The starting design is a 64-residue minibinder with three helices, and the prediction finds no settled place for it on its target, a fasciclin domain-containing protein from Methanoculleus.

Target sequence: MTEGAIPFEETPLYGNFTIFIDLLQTTGVYRILEEQGPYTVFAPTDDVAFASLPPDDLNALTTGNGTGTINRTAVALNHIVKGAYNVSDLQNETTLVTLAGNNLTVHATGGEVRVDNATIAIPDLVAKNGVIQAINRVLIPNDAGGAANLS

Starting binder sequence: QSILKILKKRALYPSYYLDRYTEDYKRWDKEAKKDPNSKKAKKAKKIYKKSEKEFLKWEKKNLQ

In silico complex, binder last:
């Protein structure tokens, strides 16, 4: 029944951000990352992070076809935090606020750092205007851009 | 070396677009070997040509 030729233990994928780049470009969110920052970008990888999405979510993020449950711009903004946080800095944080206005919970245990359910697979890609942390899950807001008028 | 430049350079393998195109091509090839003029083969050809176009568009935008 298994079709794959590649080992099924998780293999870290090195440097593939093609879907994330397309999301940033087609939403216009990339323009924020042209600024001086500093920013931390939690960049989900193609073959692990996006491949782990339910098919409907992946389709909504890549084609824009959806019944309105995923806001592509809100998802893109949810991967960006103001400030430069390397892994050492993240170990001192409990919560980060994304540009989408959502909280990410930081878990730093046993030498592993996670933000919500996403593990940092490739840490500390240092850039001129910030830091990239490659993650193994896409950070979908629980309330995808749904601002409650209660706040 | 900005965040955007690093992300673009490290997008070395377009697995999503390439995999989609490859799978759609395989589906067409399977049907075309049976009967290239069938309704299934013609429909599958349309699908893979669309995926090919999206992959080539992505390639031009990101790997040039």
């Amino acid at each position: 029944m298994t079709e794959g030729a590649i080992p099924f233990e998780e293999t870290p994928l090195y440097g593939n951000f093609t879907i994330f780049i397309d999301l940033l470009q087609t939403t216009g969110v990339y323009r924020i990352l042209e600024e001086q920052g500093p920013y931390t970008v939690f960049a989900p990888t193609d073959d692990v992070a996006f491949a782990s999405l339910p098919p409907d979510d992946l389709n909504a993020l890549t084609t824009g076809n959806g019944t309105g449950t995923i806001n592509r711009t809100a998802v893109a903004l949810n991967h960006i935090v103001k400030g430069a946080y390397n892994v050492s800095d993240l170990q001192n944080e409990t919560t980060l606020v994304t540009l989408a206005g959502n909280n990410l919970t930081v878990h730093a245990t046993g030498g592993e750092v996670r933000v919500d359910n996403a593990t940092i697979a490739i840490p500390d890609l240092v850039a001129k205007n910030g830091v990239i942390q490659a993650i193994n899950r896409v950070l979908i807001p629980n309330d995808a851009g749904g601002a409650a008028n209660l706040s | 070396q900005s965040i955007l430049k690093i992300l673009k350079k490290r997008a070395l393998y377009p697995s999503y677009y390439l995999d989609r195109y490859t799978e759609d091509y395989k589906r067409w090839d399977k049907e075309a070997k049976k009967d290239p003029n069938s309704k299934k083969a013609k429909k599958a050809k349309k699908i893979y040509k669309k995926s090919e176009k999206e992959f080539l568009k992505w390639e031009k935008k990101n790997l040039q």

Every structure here, and every gain, loss or tie, is a computational estimate rather than a measurement. Substitutions are always in the binder, and each mutant is compared with the parent sequence, the best design up to that point.

We begin with L7R and K8W in the first helix, S15N in the following loop and Y16K in the second helix. None of the original residues has a definable target contact. Introducing these substitutions lowers the predicted affinity. The mutant also lacks a reliable pose, so contacts cannot explain the loss.

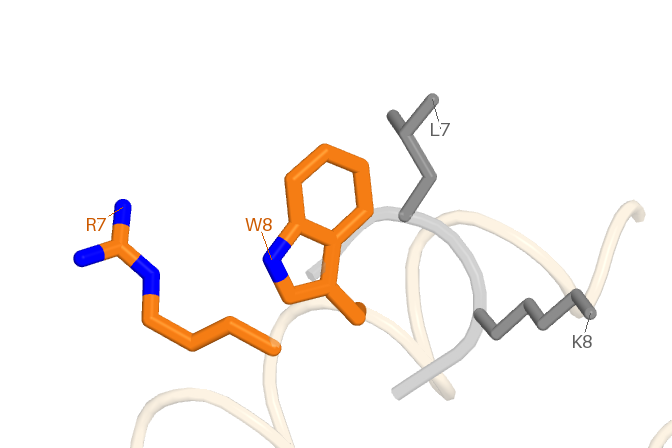
The L7R and K8W sites, with no target residue near enough to draw; close-ups show old side chains in gray, new ones in orange and target residues in blue. In every panel, a dashed line is a polar contact in that particular model; a bond that most other predictions lack is treated as absent in the text.

E59R reverses a charge in the third helix, where the glutamate has no assignable partner. The predicted outcome for engagement of the target is a large improvement. The binder now has a defined pose, with R59 hydrogen bonding to the backbone of target A51 and L53. Arginine's long reach and multiple donors probably let it engage backbone carbonyls, which glutamate cannot do. This mutant becomes the parent sequence.

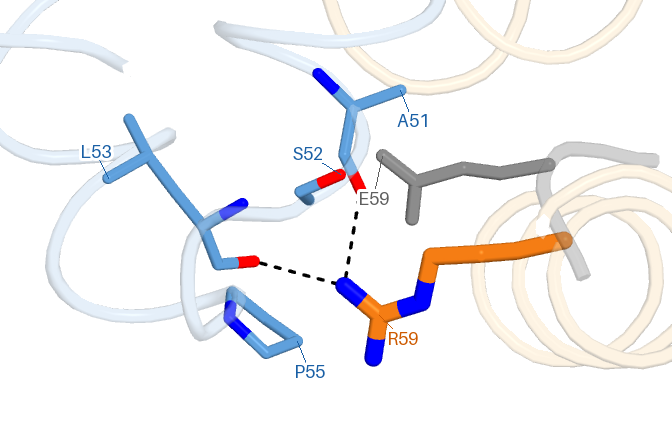
E59R with target A51, S52, L53 and P55.

L18F enlarges a second-helix residue that rests against target I19, D46 and A51. What this does to predicted binding is reduce it sharply. The ring adds contacts with target F50 and L58, but binder R10 and A11 lose their hydrogen bonds to target F17 and T18, and binder Y21 leaves target N59. The extra bulk seems to push neighboring parts out of position, so we keep leucine.

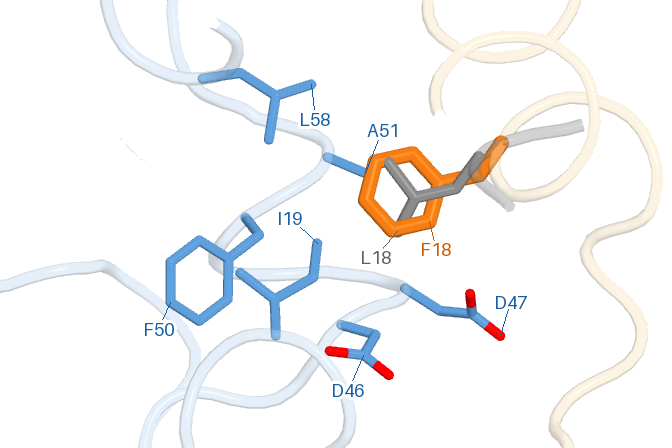
L18F with target I19, D46, D47, F50, A51 and L58.

Next come L4F, I6Y, R10V and S15K together. In the first helix, L4 lies against target Y30 and L33, I6 against target A127 and I132, and R10 against target F17 and L125, with a backbone-to-backbone hydrogen bond to F17. The backbone of S15 bonds to target D47. These substitutions greatly lower the predicted affinity, and the defined pose disappears. Crowding by the new rings is plausible, but no single change can be blamed.

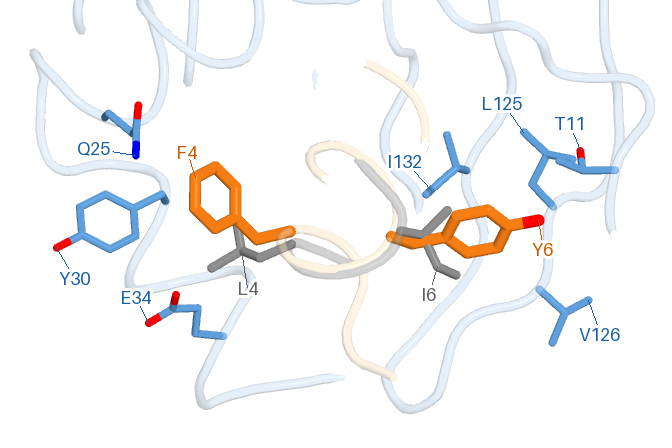
L4F and I6Y with target T11, Q25, Y30, E34, L125, V126 and I132.

Another mutant combines L4Y, L7D, K8Q and K26R. L4 meets target Y30 and L33, while L7 nestles among target F17, F20, I21 and I132. K8 touches target I21, and K26, in the second helix, touches target T62. The computed outcome is a severe loss, again without a dependable pose. Burying aspartate in the hydrophobic site of L7 should be costly, although that substitution is not isolated here.

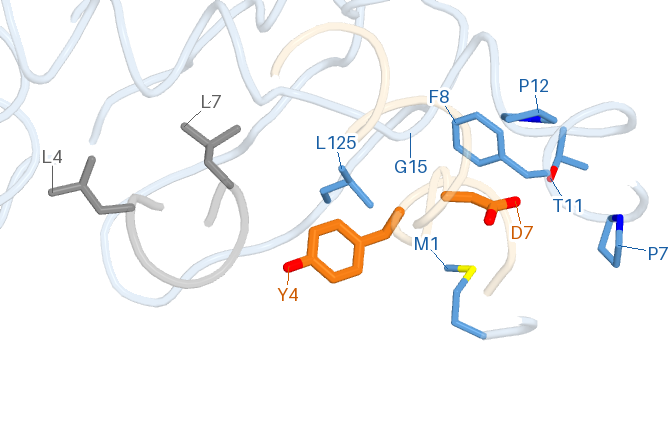
L7D and L4Y, overlaid on the parent's pose, with target M1, P7, F8, T11, P12, G15 and L125.

L12K replaces a loop leucine that only grazes target N16. It does essentially nothing to predicted binding. The lysine brushes target T18, and binder R10 loses contact with target L125. This side chain probably buries too little surface for its identity to matter much, and the parent sequence stands.

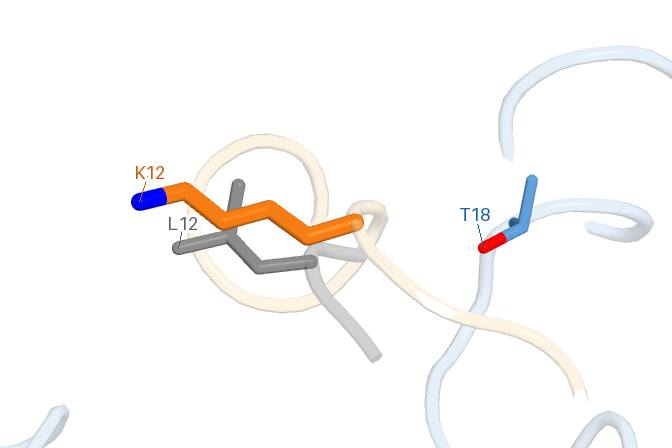
L12K beside target T18.

Consider A11G and Y13P in the loop, with Y17F and D29N in the second helix. The backbones of A11 and Y13 hydrogen bond to target T18 and N16, respectively. Y17 has no consistent partner, and D29 leans on target T63. Introducing this set lowers the predicted affinity substantially. The pose shifts, both loop bonds vanish, N29 bonds to the backbone of target A5, and binder L18 leaves target I19 and D46. Flexible glycine and rigid proline may reshape the loop, though their effects cannot be separated from the rest.

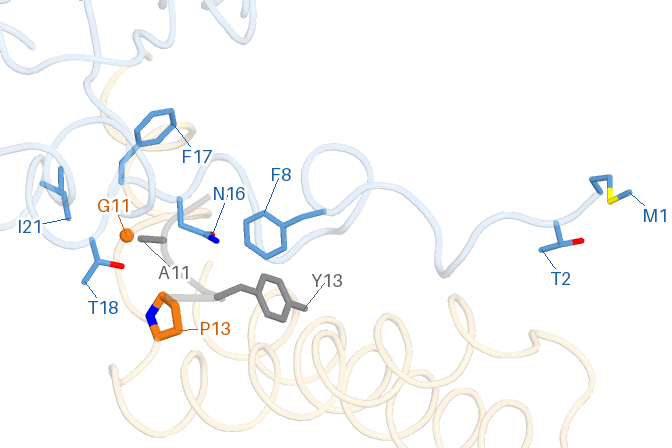
A11G and Y13P with target M1, T2, F8, N16, F17, T18 and I21.

Y25F removes the hydroxyl from a second-helix ring lying against target N59 and T63. The predicted outcome is no real change. Phenylalanine keeps the same partners, which suggests that the ring does the work. Elsewhere, binder D29 trades target T63 for a hydrogen bond to target N65, and binder A11 loses its bond to target T18. Tyrosine stays.

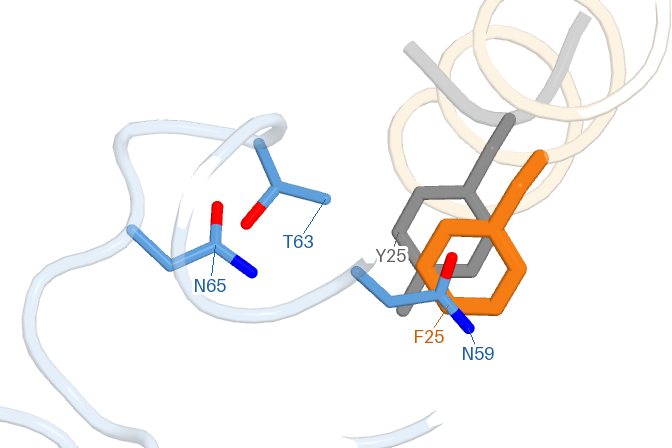
Y25F with target N59, T63 and N65.

I6L moves the branch point of a side chain that contacts target A127 and I132. Modelled binding is essentially unaffected. Leucine covers the same residues, so this patch apparently accepts either aliphatic shape. The A11 bond to target T18 drops out here too, without evident cost. We retain isoleucine.

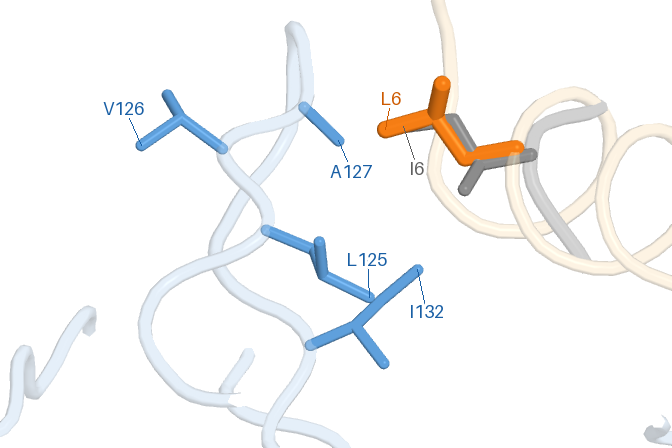
I6L with target L125, V126, A127 and I132.

S15A takes the hydroxyl from the loop residue whose backbone bonds to target D47. Introducing it lowers the predicted affinity. Alanine makes only glancing contact with target N16 and D47, and the hydrogen bond is gone. Since that bond comes from the backbone, the serine side chain may help by holding the loop in position against the aspartate. It remains in the parent sequence.

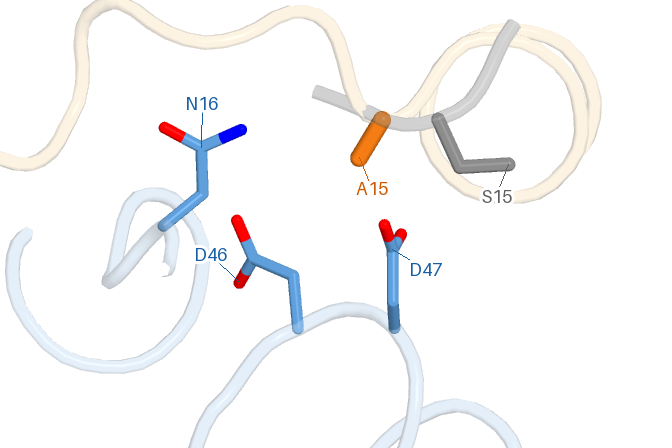
S15A with target N16, D46 and D47.

A11K puts a long, charged side chain on the loop residue whose backbone bonds to target T18. The outcome for predicted engagement is a tie. Lysine lies along target N16 and T18, and binder D29 gains a hydrogen bond to target N65. However, binder R10 loses its backbone bond to target F17 and its contact with target L125. Gains and losses seem to cancel, and alanine stays.

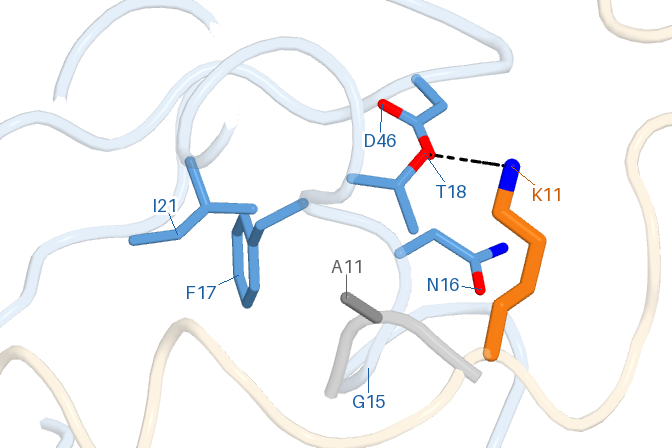
A11K with target G15, N16, F17, T18, I21 and D46.

R59H changes the arginine that bonds to the backbone of target A51 and L53. Its effect on computed binding is a steep reduction. Histidine still bonds to A51 and rests against it, but the bond to L53 is lost. Shorter and usually uncharged, it probably cannot bridge these carbonyls. Arginine, which is predicted to outperform both glutamate and histidine, is kept.

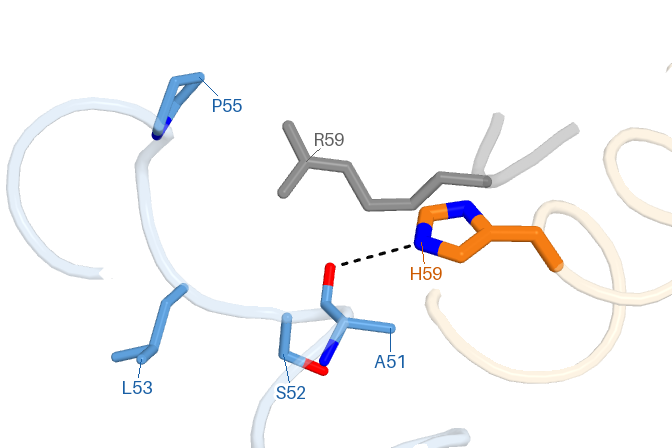
R59H with target A51, S52, L53 and P55.

Now L12K returns alongside T22I, K26A and I47E. L12 skims target N16, T22 and K26 in the second helix touch target L58 and T62, respectively, and I47 in the third helix has no lasting target contact. Introducing this combination raises the predicted affinity. I22 reaches target I19 and T62 as well as L58, and the backbone of K12 takes over the bond to target T18 from A11. A26 hardly meets target T63, and E47 stays clear of the interface.

Fuller hydrophobic packing by I22 is an attractive explanation, but only L12K has been tried alone, and it was neutral. All four substitutions enter the parent sequence.

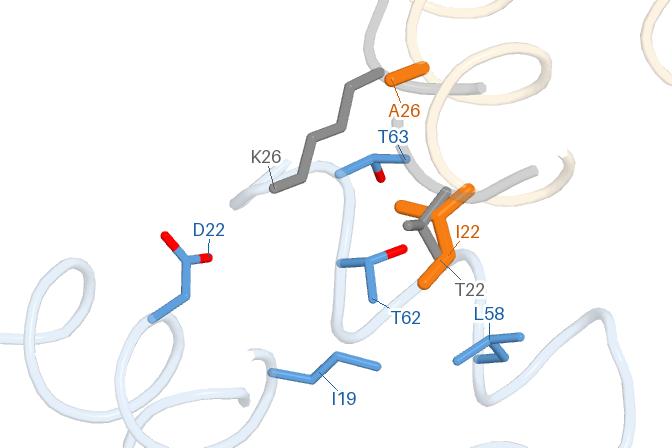
T22I and K26A with target I19, D22, L58, T62 and T63.

I22M makes the side chain between target I19, L58 and T62 longer and unbranched. The predicted outcome is little or no change. Methionine keeps I19 and T62 but gives up L58, while binder L18 loses target I19 and binder L63 gains target A51. The site appears to tolerate different hydrophobic shapes, and isoleucine is retained.

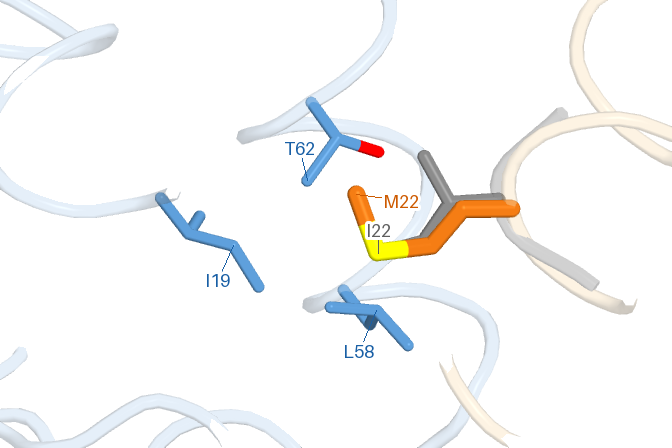
I22M with target I19, L58 and T62.

N62Y replaces an asparagine near the end of the third helix that scarcely reaches target L13. What it does to predicted binding is improve it. Tyrosine lies against target I6, E10 and P12 and hydrogen bonds to E10. Binder W58 also gains a bond to the backbone of target E10, and binder D29 gains one to target N65. The ring probably secures this stretch near the target's N-terminus by offering both a broad face and a hydroxyl. Y62 joins the parent sequence.

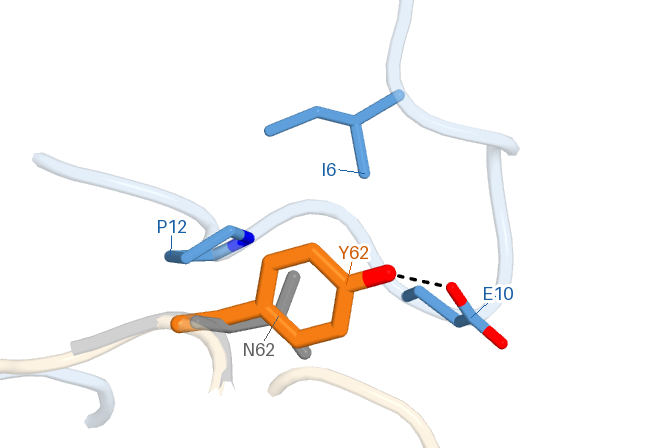
N62Y with target I6, E10 and P12.

A11P alters a loop alanine that now only lightly touches target F17, T18 and I21. Introducing proline lowers the predicted affinity. It contacts target N16 and T18, but binder R10 loses its bond and packing with target F17, and binder K12 loses its bond to target T18. Since lysine was tolerated here in an earlier parent, the likely problem is proline's constraint on the backbone rather than its size. Alanine is kept.

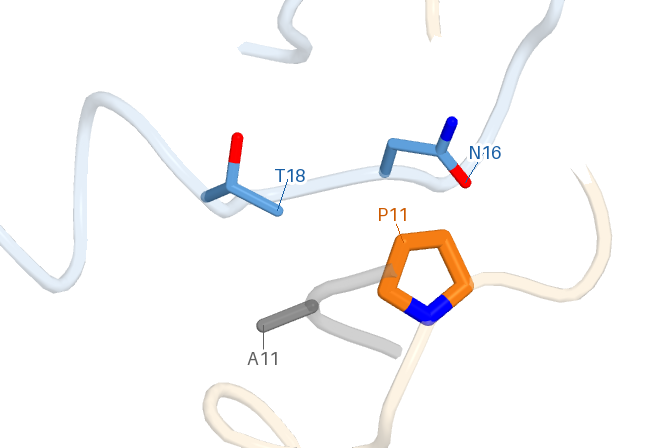
A11P with target N16 and T18.

The best design overall is therefore the N62Y mutant, which also carries L12K, T22I, K26A, I47E and E59R. It has a well-defined modelled interface and is predicted to bind far better than the starting design.

Its sequence is: QSILKILKKRAKYPSYYLDRYIEDYARWDKEAKKDPNSKKAKKAKKEYKKSEKEFLKWRKKYLQ

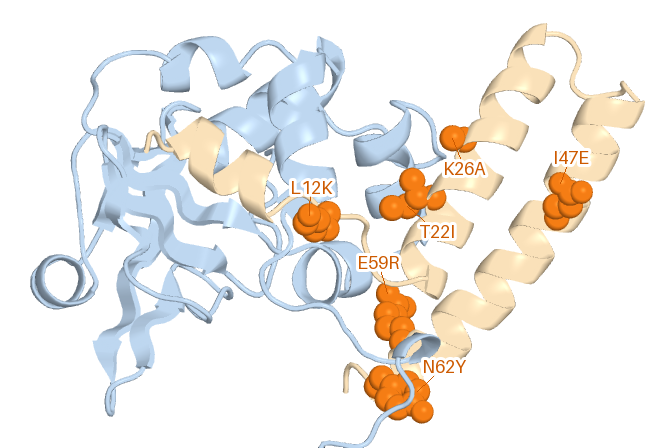
The final complex, with the target pale blue, the binder pale orange and side chains that differ from the start as orange spheres.

For this target, the predictions most clearly favor arginine at binder position 59, reaching the backbone of target A51 and L53, and tyrosine at 62, working with binder W58 against target E10 and P12. Along the second helix, they favor leucine at 18 and are compatible with isoleucine or methionine at 22, both positions facing target I19. Either tyrosine or phenylalanine suits position 25, over target N59 and T63.

In the first helix, the favored design lays aliphatic I3, L4, I6 and L7 across a hydrophobic surface that includes target F17, F20, Y30, L33 and I132, although only position 6 was varied alone. The following stretch binds largely through its backbone, to target N16, F17 and T18, and prefers serine at 15 beside target D47.

The predictions argue against phenylalanine at 18, proline at 11, alanine at 15, and histidine or glutamate at 59. Less certainly, because the evidence comes from combined substitutions, they also discourage aromatic rings at 4 and 6, an acid at 7, and proline at 13.